The target was dihydrodipicolinate reductase from Pseudooceanicola marinus, possibly a single domain of it: MSLSHHTVPHGLCALACLAFLSPPAEASDTHTISNRNDFVALVAGAQLSALGVTMRIDGDGRIRGEMLGTGLSGRWHWRDDLFCRQLSWGDRRSKEECQTVTLISQTLRFTSDAGEGQSKDFWLRR

The starting design was a 90-residue minibinder: RIKEKFRRAASPSLSFEEKVEIVRELIDELKLSDNARRILLSMIEESRRNRNALVEVFQFLVFIYLEMEDDDDDDDDLNEIIYSFNDRLQ

Computed backbone of the complex, before any changes:
């Protein structure tokens, strides 16, 4: 768990003064996205944004966006419970990386090395 | 050597100002587009008011070096270096 961290203590909601005792989805509103269809349902039509980067992830396997004022593009596929993607940024390109995907409220967290590496969070906006 | 500068930037003995200087050098050495360089330098200026902005710059540089310069070996010790960089910024 997850995030998590001291964040739990902020659950001051009216119903759930005891939600702290029994958070419903582990760290309350945290969801690991374990299949392609659930992933597409989250990202289709949404803009993912963080400081210095925006992107859209299409259900047909495309990634489109901008990082640091320069075009970002790529392709992705779902393998097992992982989001696997390859990126191009300007005239640079990456190898494929496979990441776990976790939804935390309105934030989508991608964690490299199949969940063991570094994380990057994106706000979902429609 | 650029990899060594990444490790140097995370040294616990560096001040904030020393980390800024190395981060500026890394930006130059990665030969980034003018837009990327300008935005990263703007984030360095923001870091004087919000130290997390420098961590964001460092993360971009590590990402660019490790993932977008794919001709090098995947060097996992650089993946861990972001935690050391952040830990000392306070």
């Amino acid at each position: 768990m997850s995030l998590s961290h001291h964040t739990v203590p902020h659950g001051l909601c009216a119903l759930a003064c005891l939600a702290f005792l029994s958070p419903p989805a582990e760290a309350s509103d945290t969801h690991t996205i374990s299949n392609r269809n659930d992933f597409v349902a989250l990202v289709a039509g949404a803009q993912l944004s963080a400081l210095g980067v925006t992107m859209r992830i299409d259900g047909d396997g495309r990634i489109r966006g901008e990082m640091l004022g320069t075009g970002l593009s790529g392709r992705w596929h779902w393998r097992d419970d992982l989001f696997c993607r390859q990126l191009s940024w300007g005239d640079r390109r990456s190898k494929e990386e496979c990441q776990t995907v976790t939804l935390i409220s309105q934030t989508l967290r991608f964690t490299s090395d199949a969940g063991e590496g570094q994380s990057k969070d994106f706000w979902l906006r429609r | 050597r650029i990899k060594e500068k990444f490790r140097r930037a995370a040294s616990p003995s560096l001040s904030f100002e020393e980390k800024v200087e190395i981060v500026r050098e890394l930006i130059d050495e990665l030969k980034l587009s003018d837009n990327a360089r300008r935005i990263l330098l703007s984030m360095i200026e923001e870091s004087r008011r919000n130290r997390n902005a420098l961590v964001e710059v460092f993360q971009f540089l590590v990402f660019i070096y490790l993932e977008m310069e794919d001709d090098d070996d995947d060097d996992d010790d650089l993946n861990e270096i972001i935690y050391s960089f952040n830990d000392r910024l306070q």

The target site spanned strands and loops, combining hydrophobic Leu51, Met67, Leu68, Leu87 and Trp89 with charged or polar Arg85, Arg92, Gln118 and Lys120. The binder met it mainly through helices 3 and 4. Every structure and effect on binding described here came from computation rather than experiment. Each variant was compared with the baseline, the best design up to that point.

## Variant 1: F63I

Looking at F63I, the predicted binding verdict was unfavorable. In binder helix 4, Phe63 had rested against target Met67 and Leu87, whereas isoleucine only grazed target Gln118. Binder Glu56 also lost its salt bridge to target Lys120. The shorter, branched side chain probably could not reach the hydrophobic patch.

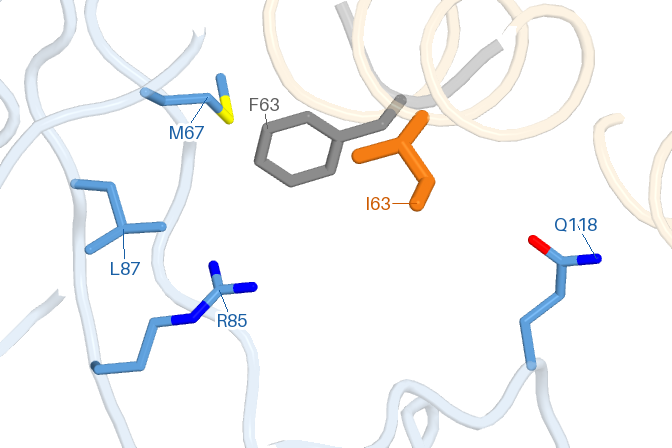
F63I beside target Met67, Arg85, Leu87 and Gln118, with the old side chain gray, the new one orange and target residues blue. Here and below, any dashes link polar atoms that lie close in one sampled model; the text follows the consensus of the predictions, so the two can differ.

## Variant 2: I82M

I82M was predicted to be neutral for binding, so the baseline stayed. Both side chains lay against target Gln118 from binder helix 5, suggesting that this contact tolerated either shape.

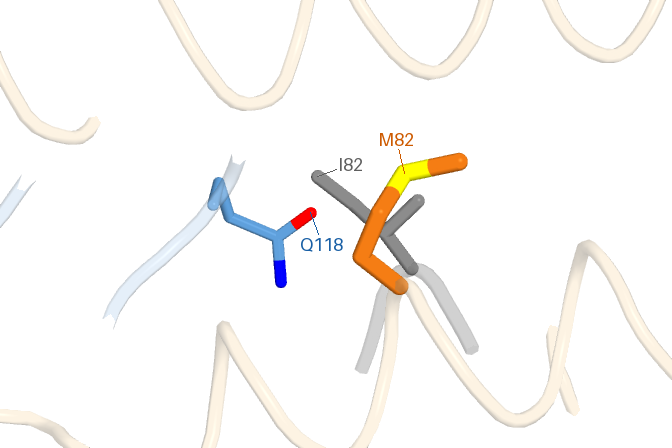
I82M beside target Gln118.

## Variant 3: F60L/F63W/I64W

F60L/F63W/I64W was flagged as far looser than the baseline in modelled binding. In binder helix 4, Leu60 kept target Leu68 but gave up Gly52 and Met67. Both tryptophans kept their predecessors' contacts, with Trp63 adding target Lys120 and Trp64 adding target Met67 and Arg92. Elsewhere, binder Ile82 left target Gln118. The bulky rings may have disturbed the fit, although no single swap could be blamed.

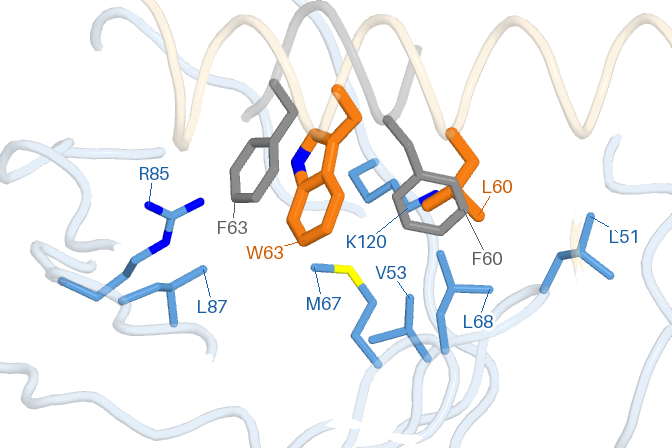
F60L and F63W near target Leu51, Met67, Leu68, Leu87 and Lys120.

## Variant 4: I64T

Predicted engagement of the target by the I64T variant waned sharply. Binder Ile64 had leaned on target Trp89 from helix 4; with threonine, the binder could not be placed reliably. A smaller, more polar side chain plausibly made a poor partner for the indole ring.

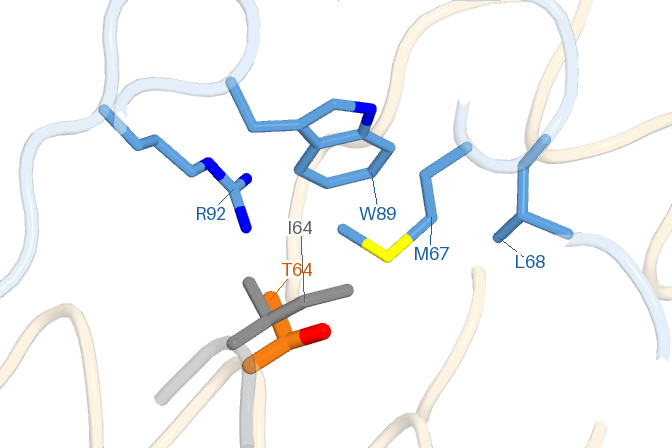
I64T with target Met67, Leu68, Trp89 and Arg92.

## Variant 5: E67W

When E67W was introduced, the computed verdict for binding was severe impairment. Glu67 in binder helix 4 had formed a salt bridge with target Arg85, despite lying near the like charge of target Glu97. Tryptophan instead touched target Met67, Leu87, Trp89, Arg92 and Ser94, while binder Met68 lost Trp89 and Ser94. The swap apparently sacrificed a charge pair only to compete with a neighbor.

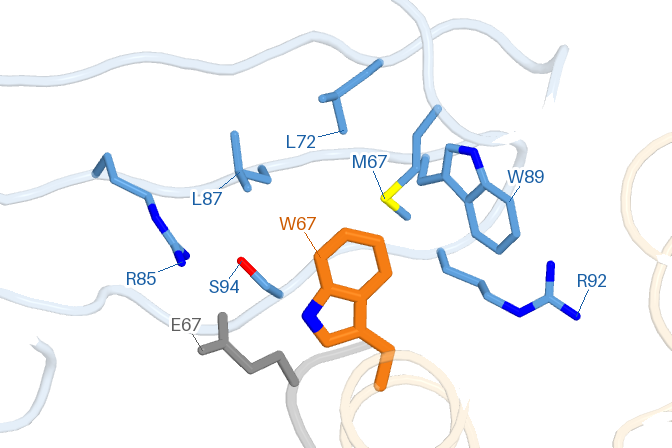
E67W among target Met67, Arg85, Leu87, Trp89, Arg92 and Ser94.

## Variant 6: N35D/E69L/D70E

For N35D/E69L/D70E, the predicted binding verdict was unfavorable. Binder position 35 in helix 3 still only brushed target Leu68 and Gly69, and binder loop position 70 still had no stable partner. In helix 4, Leu69 replaced a salt bridge to target Arg92 with simple packing. That lost charge pair was the likeliest cause, though it was not tested alone.

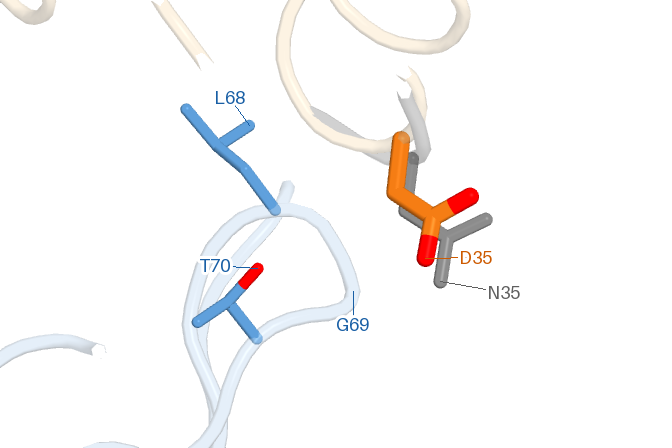
N35D beside target Leu68, Gly69 and Thr70.

## Variant 7: M68Q/E69D/N79D

Relative to the baseline, M68Q/E69D/N79D was predicted to be highly detrimental to binding. Binder Met68 had nestled among target Leu87, Trp89, Arg92, Arg93 and Ser94, but polar glutamine scarcely reached Arg92. The shorter Asp69 lost the salt bridge to target Arg92, and binder Glu67 lost its own to Arg85. In helix 5, Asp79 exchanged a backbone hydrogen bond with target Gln118 for a place near negatively charged target Asp113. Any of these changes could have contributed.

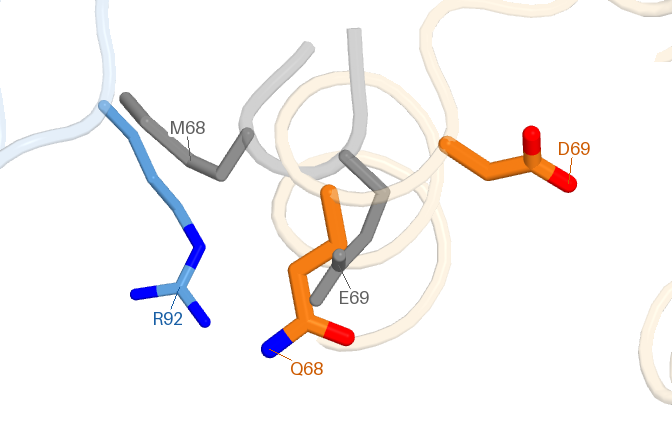
M68Q and E69D near target Arg92, with the old binder laid onto the new pose.

## Variant 8: S33P

S33P was flagged as tighter in predicted binding and became the baseline. Ser33, in the binder loop before helix 3, had only skimmed target Thr70. Proline settled against both Thr70 and Trp89, and binder Ile64 gained target Arg92. The nonpolar ring probably suited the tryptophan and may have stiffened the loop. The gain came despite lost contacts, including binder Glu56's salt bridge to target Lys120, which therefore seemed dispensable.

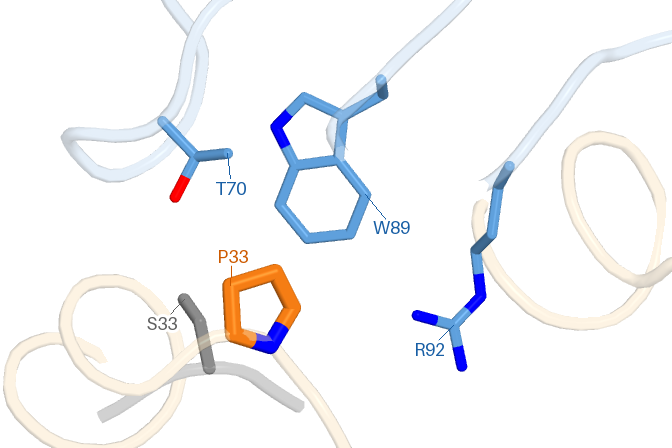
S33P beside target Thr70, Trp89 and Arg92.

## Variant 9: F60L/M68F/N79Y

Modelled engagement by the F60L/M68F/N79Y variant intensified, and all three swaps joined S33P in the baseline. Binder Phe68 retained methionine's partners and added target Trp89. Leu60 left target Gly52, Val53, Met67 and Leu68 for Leu51, while Tyr79 remained against target Gln118. Aromatic packing at binder position 68 offered a reasonable explanation, but the credit belonged to the set.

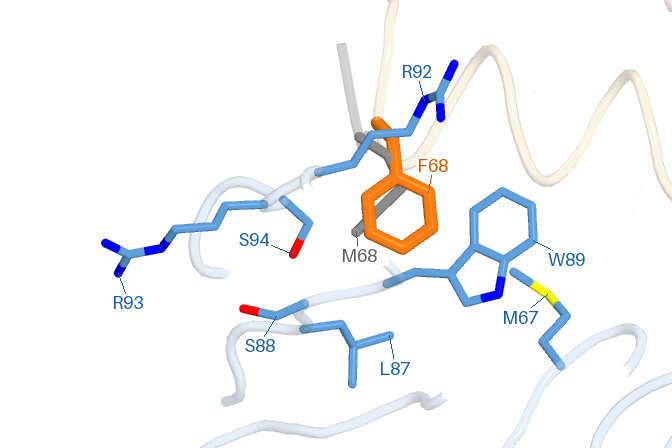
M68F among target Leu87, Trp89, Arg92, Arg93 and Ser94.

## Variant 10: K31E/F63I/D75R

With K31E/F63I/D75R introduced, the expected verdict for binding was no change, and the baseline stood. Binder loop position 31 kept its backbone hydrogen bond to target Arg92. Ile63 lost target Met67 and hardly reached Lys120, while Arg75 brought a previously unengaged loop position near the like charge of target Lys95. However, target Lys120 gained a salt bridge from binder Glu67 and a hydrogen bond from binder Tyr79. These may have compensated for F63I, which had been unfavorable alone in the starting design.

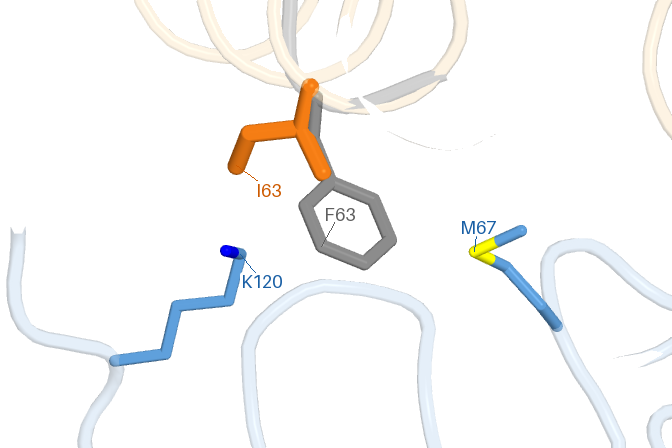
F63I beside target Met67 and Lys120.

## Variant 11: L60M

Looking at L60M, the computed binding verdict was neutral, and leucine stayed. Methionine kept target Leu51 and added Gly52 and Leu68, suggesting that broader contact from this binder position brought little benefit.

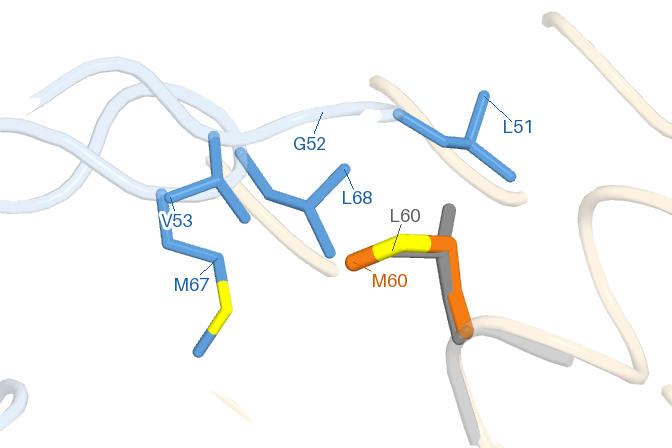
L60M near target Leu51, Gly52, Val53, Met67 and Leu68.

## Variant 12: K31E

K31E alone was expected to be neutral for binding and was not retained. The hydrogen bond to target Arg92 came from the binder's backbone, which probably explained why it survived reversal of the side chain's charge.

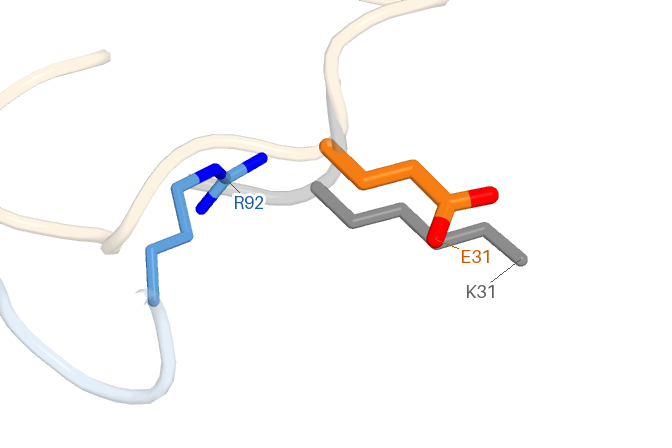
K31E beside target Arg92.

## Variant 13: L32R

L32R was flagged as far looser than the baseline in predicted binding. Binder loop residue Leu32 had pressed against target Trp89. Arginine found no lasting partner, and the binder adopted a different pose, suggesting that leucine had served as a hydrophobic anchor.

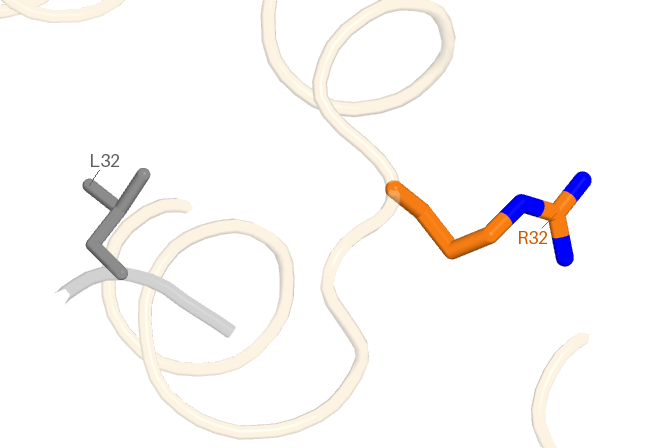
L32R, with the old binder laid onto the new pose and no target residue close enough to draw.

## Variant 14: L66V

Computed engagement by the L66V variant persisted essentially unchanged, so the baseline remained. Although position 66 belonged to binder helix 4, neither side chain touched the target consistently.

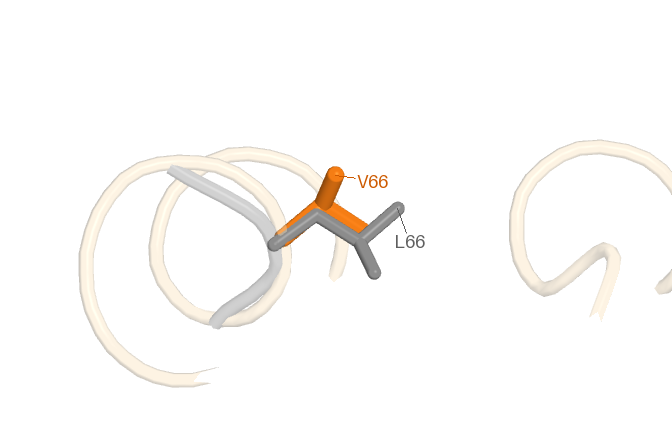
L66V, with no target residue near enough to show.

## Variant 15: L32Q

When L32Q was introduced, the predicted verdict for binding was major impairment. Contact with target Trp89 vanished and the pose changed. Because uncharged glutamine fared as arginine had, loss of hydrophobic packing seemed a better explanation than charge.

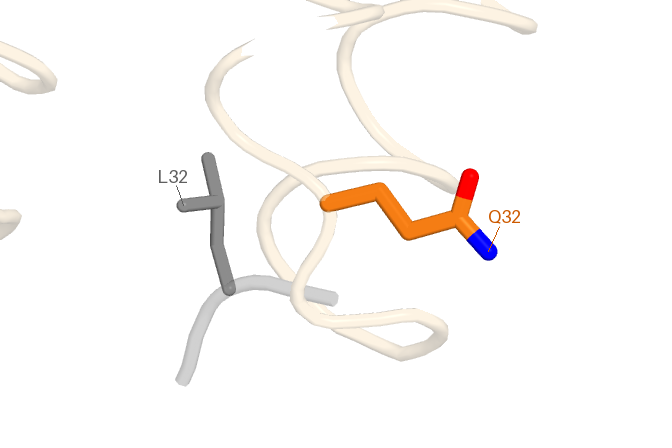
L32Q, with the old binder overlaid on the new pose and no target residue within drawing range.

## Variant 16: K19R/A53V/N86A

For K19R/A53V/N86A, the modelled binding verdict was strongly unfavorable. These positions, in binder helices 2, 4 and 5 respectively, had made no stable target contact, yet the variant yielded no trustworthy pose. The contacts did not explain this result.

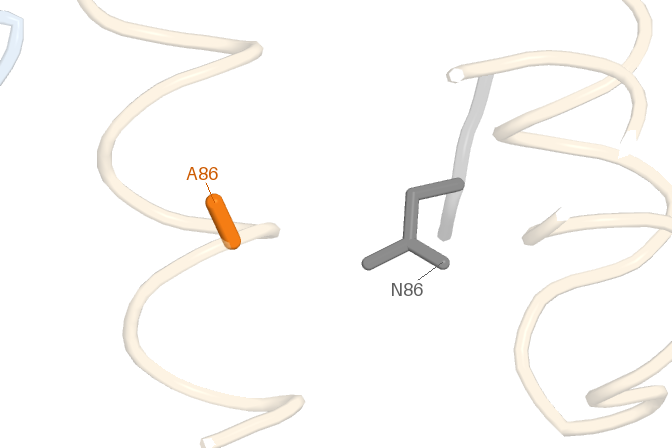
N86A, with the variant laid onto the earlier design's pose and no target residue close enough to draw.

## The final design and the target's preferences

The best design carried S33P/F60L/M68F/N79Y and had a confidently modelled interface, with far better predicted binding than the start: RIKEKFRRAASPSLSFEEKVEIVRELIDELKLPDNARRILLSMIEESRRNRNALVEVFQLLVFIYLEFEDDDDDDDDLYEIIYSFNDRLQ

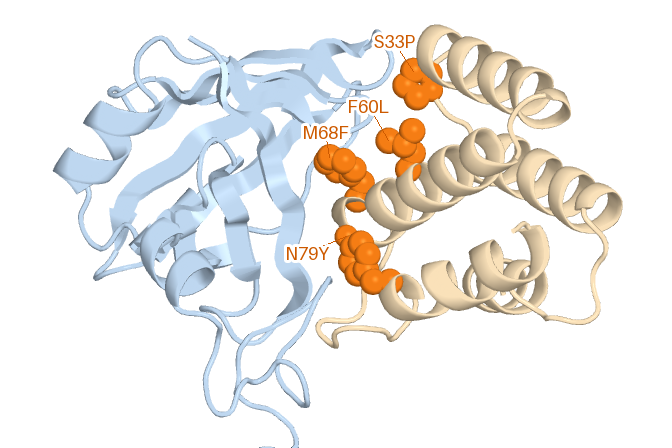
The final complex, with the target pale blue, the binder pale orange and side chains that differ from the start as orange spheres.

Above all, the predictions favored nonpolar side chains around target Trp89, supplied by binder Leu32, Pro33, Ala36, Ile64 and Phe68. Binder Ile39 and Leu40 covered target Leu68, though neither was varied. Phenylalanine at binder position 63 maintained contact with target Met67, while leucine and methionine served about equally at binder position 60. Glutamates appeared preferable at binder positions 67 and 69, where they paired with target Arg85 and Arg92. Binder position 31 worked through its backbone and accepted either charge.

The predictions argued against polar side chains at binder positions 32 and 64 and against tryptophan at 67. Less certainly, because the swaps came in groups, they disfavored glutamine at 68 and paired tryptophans at 63 and 64. Overall, they rewarded fitted hydrophobic packing that preserved the salt bridges to the target's arginines, while extra bulk or extra contacts alone were no guide to improvement.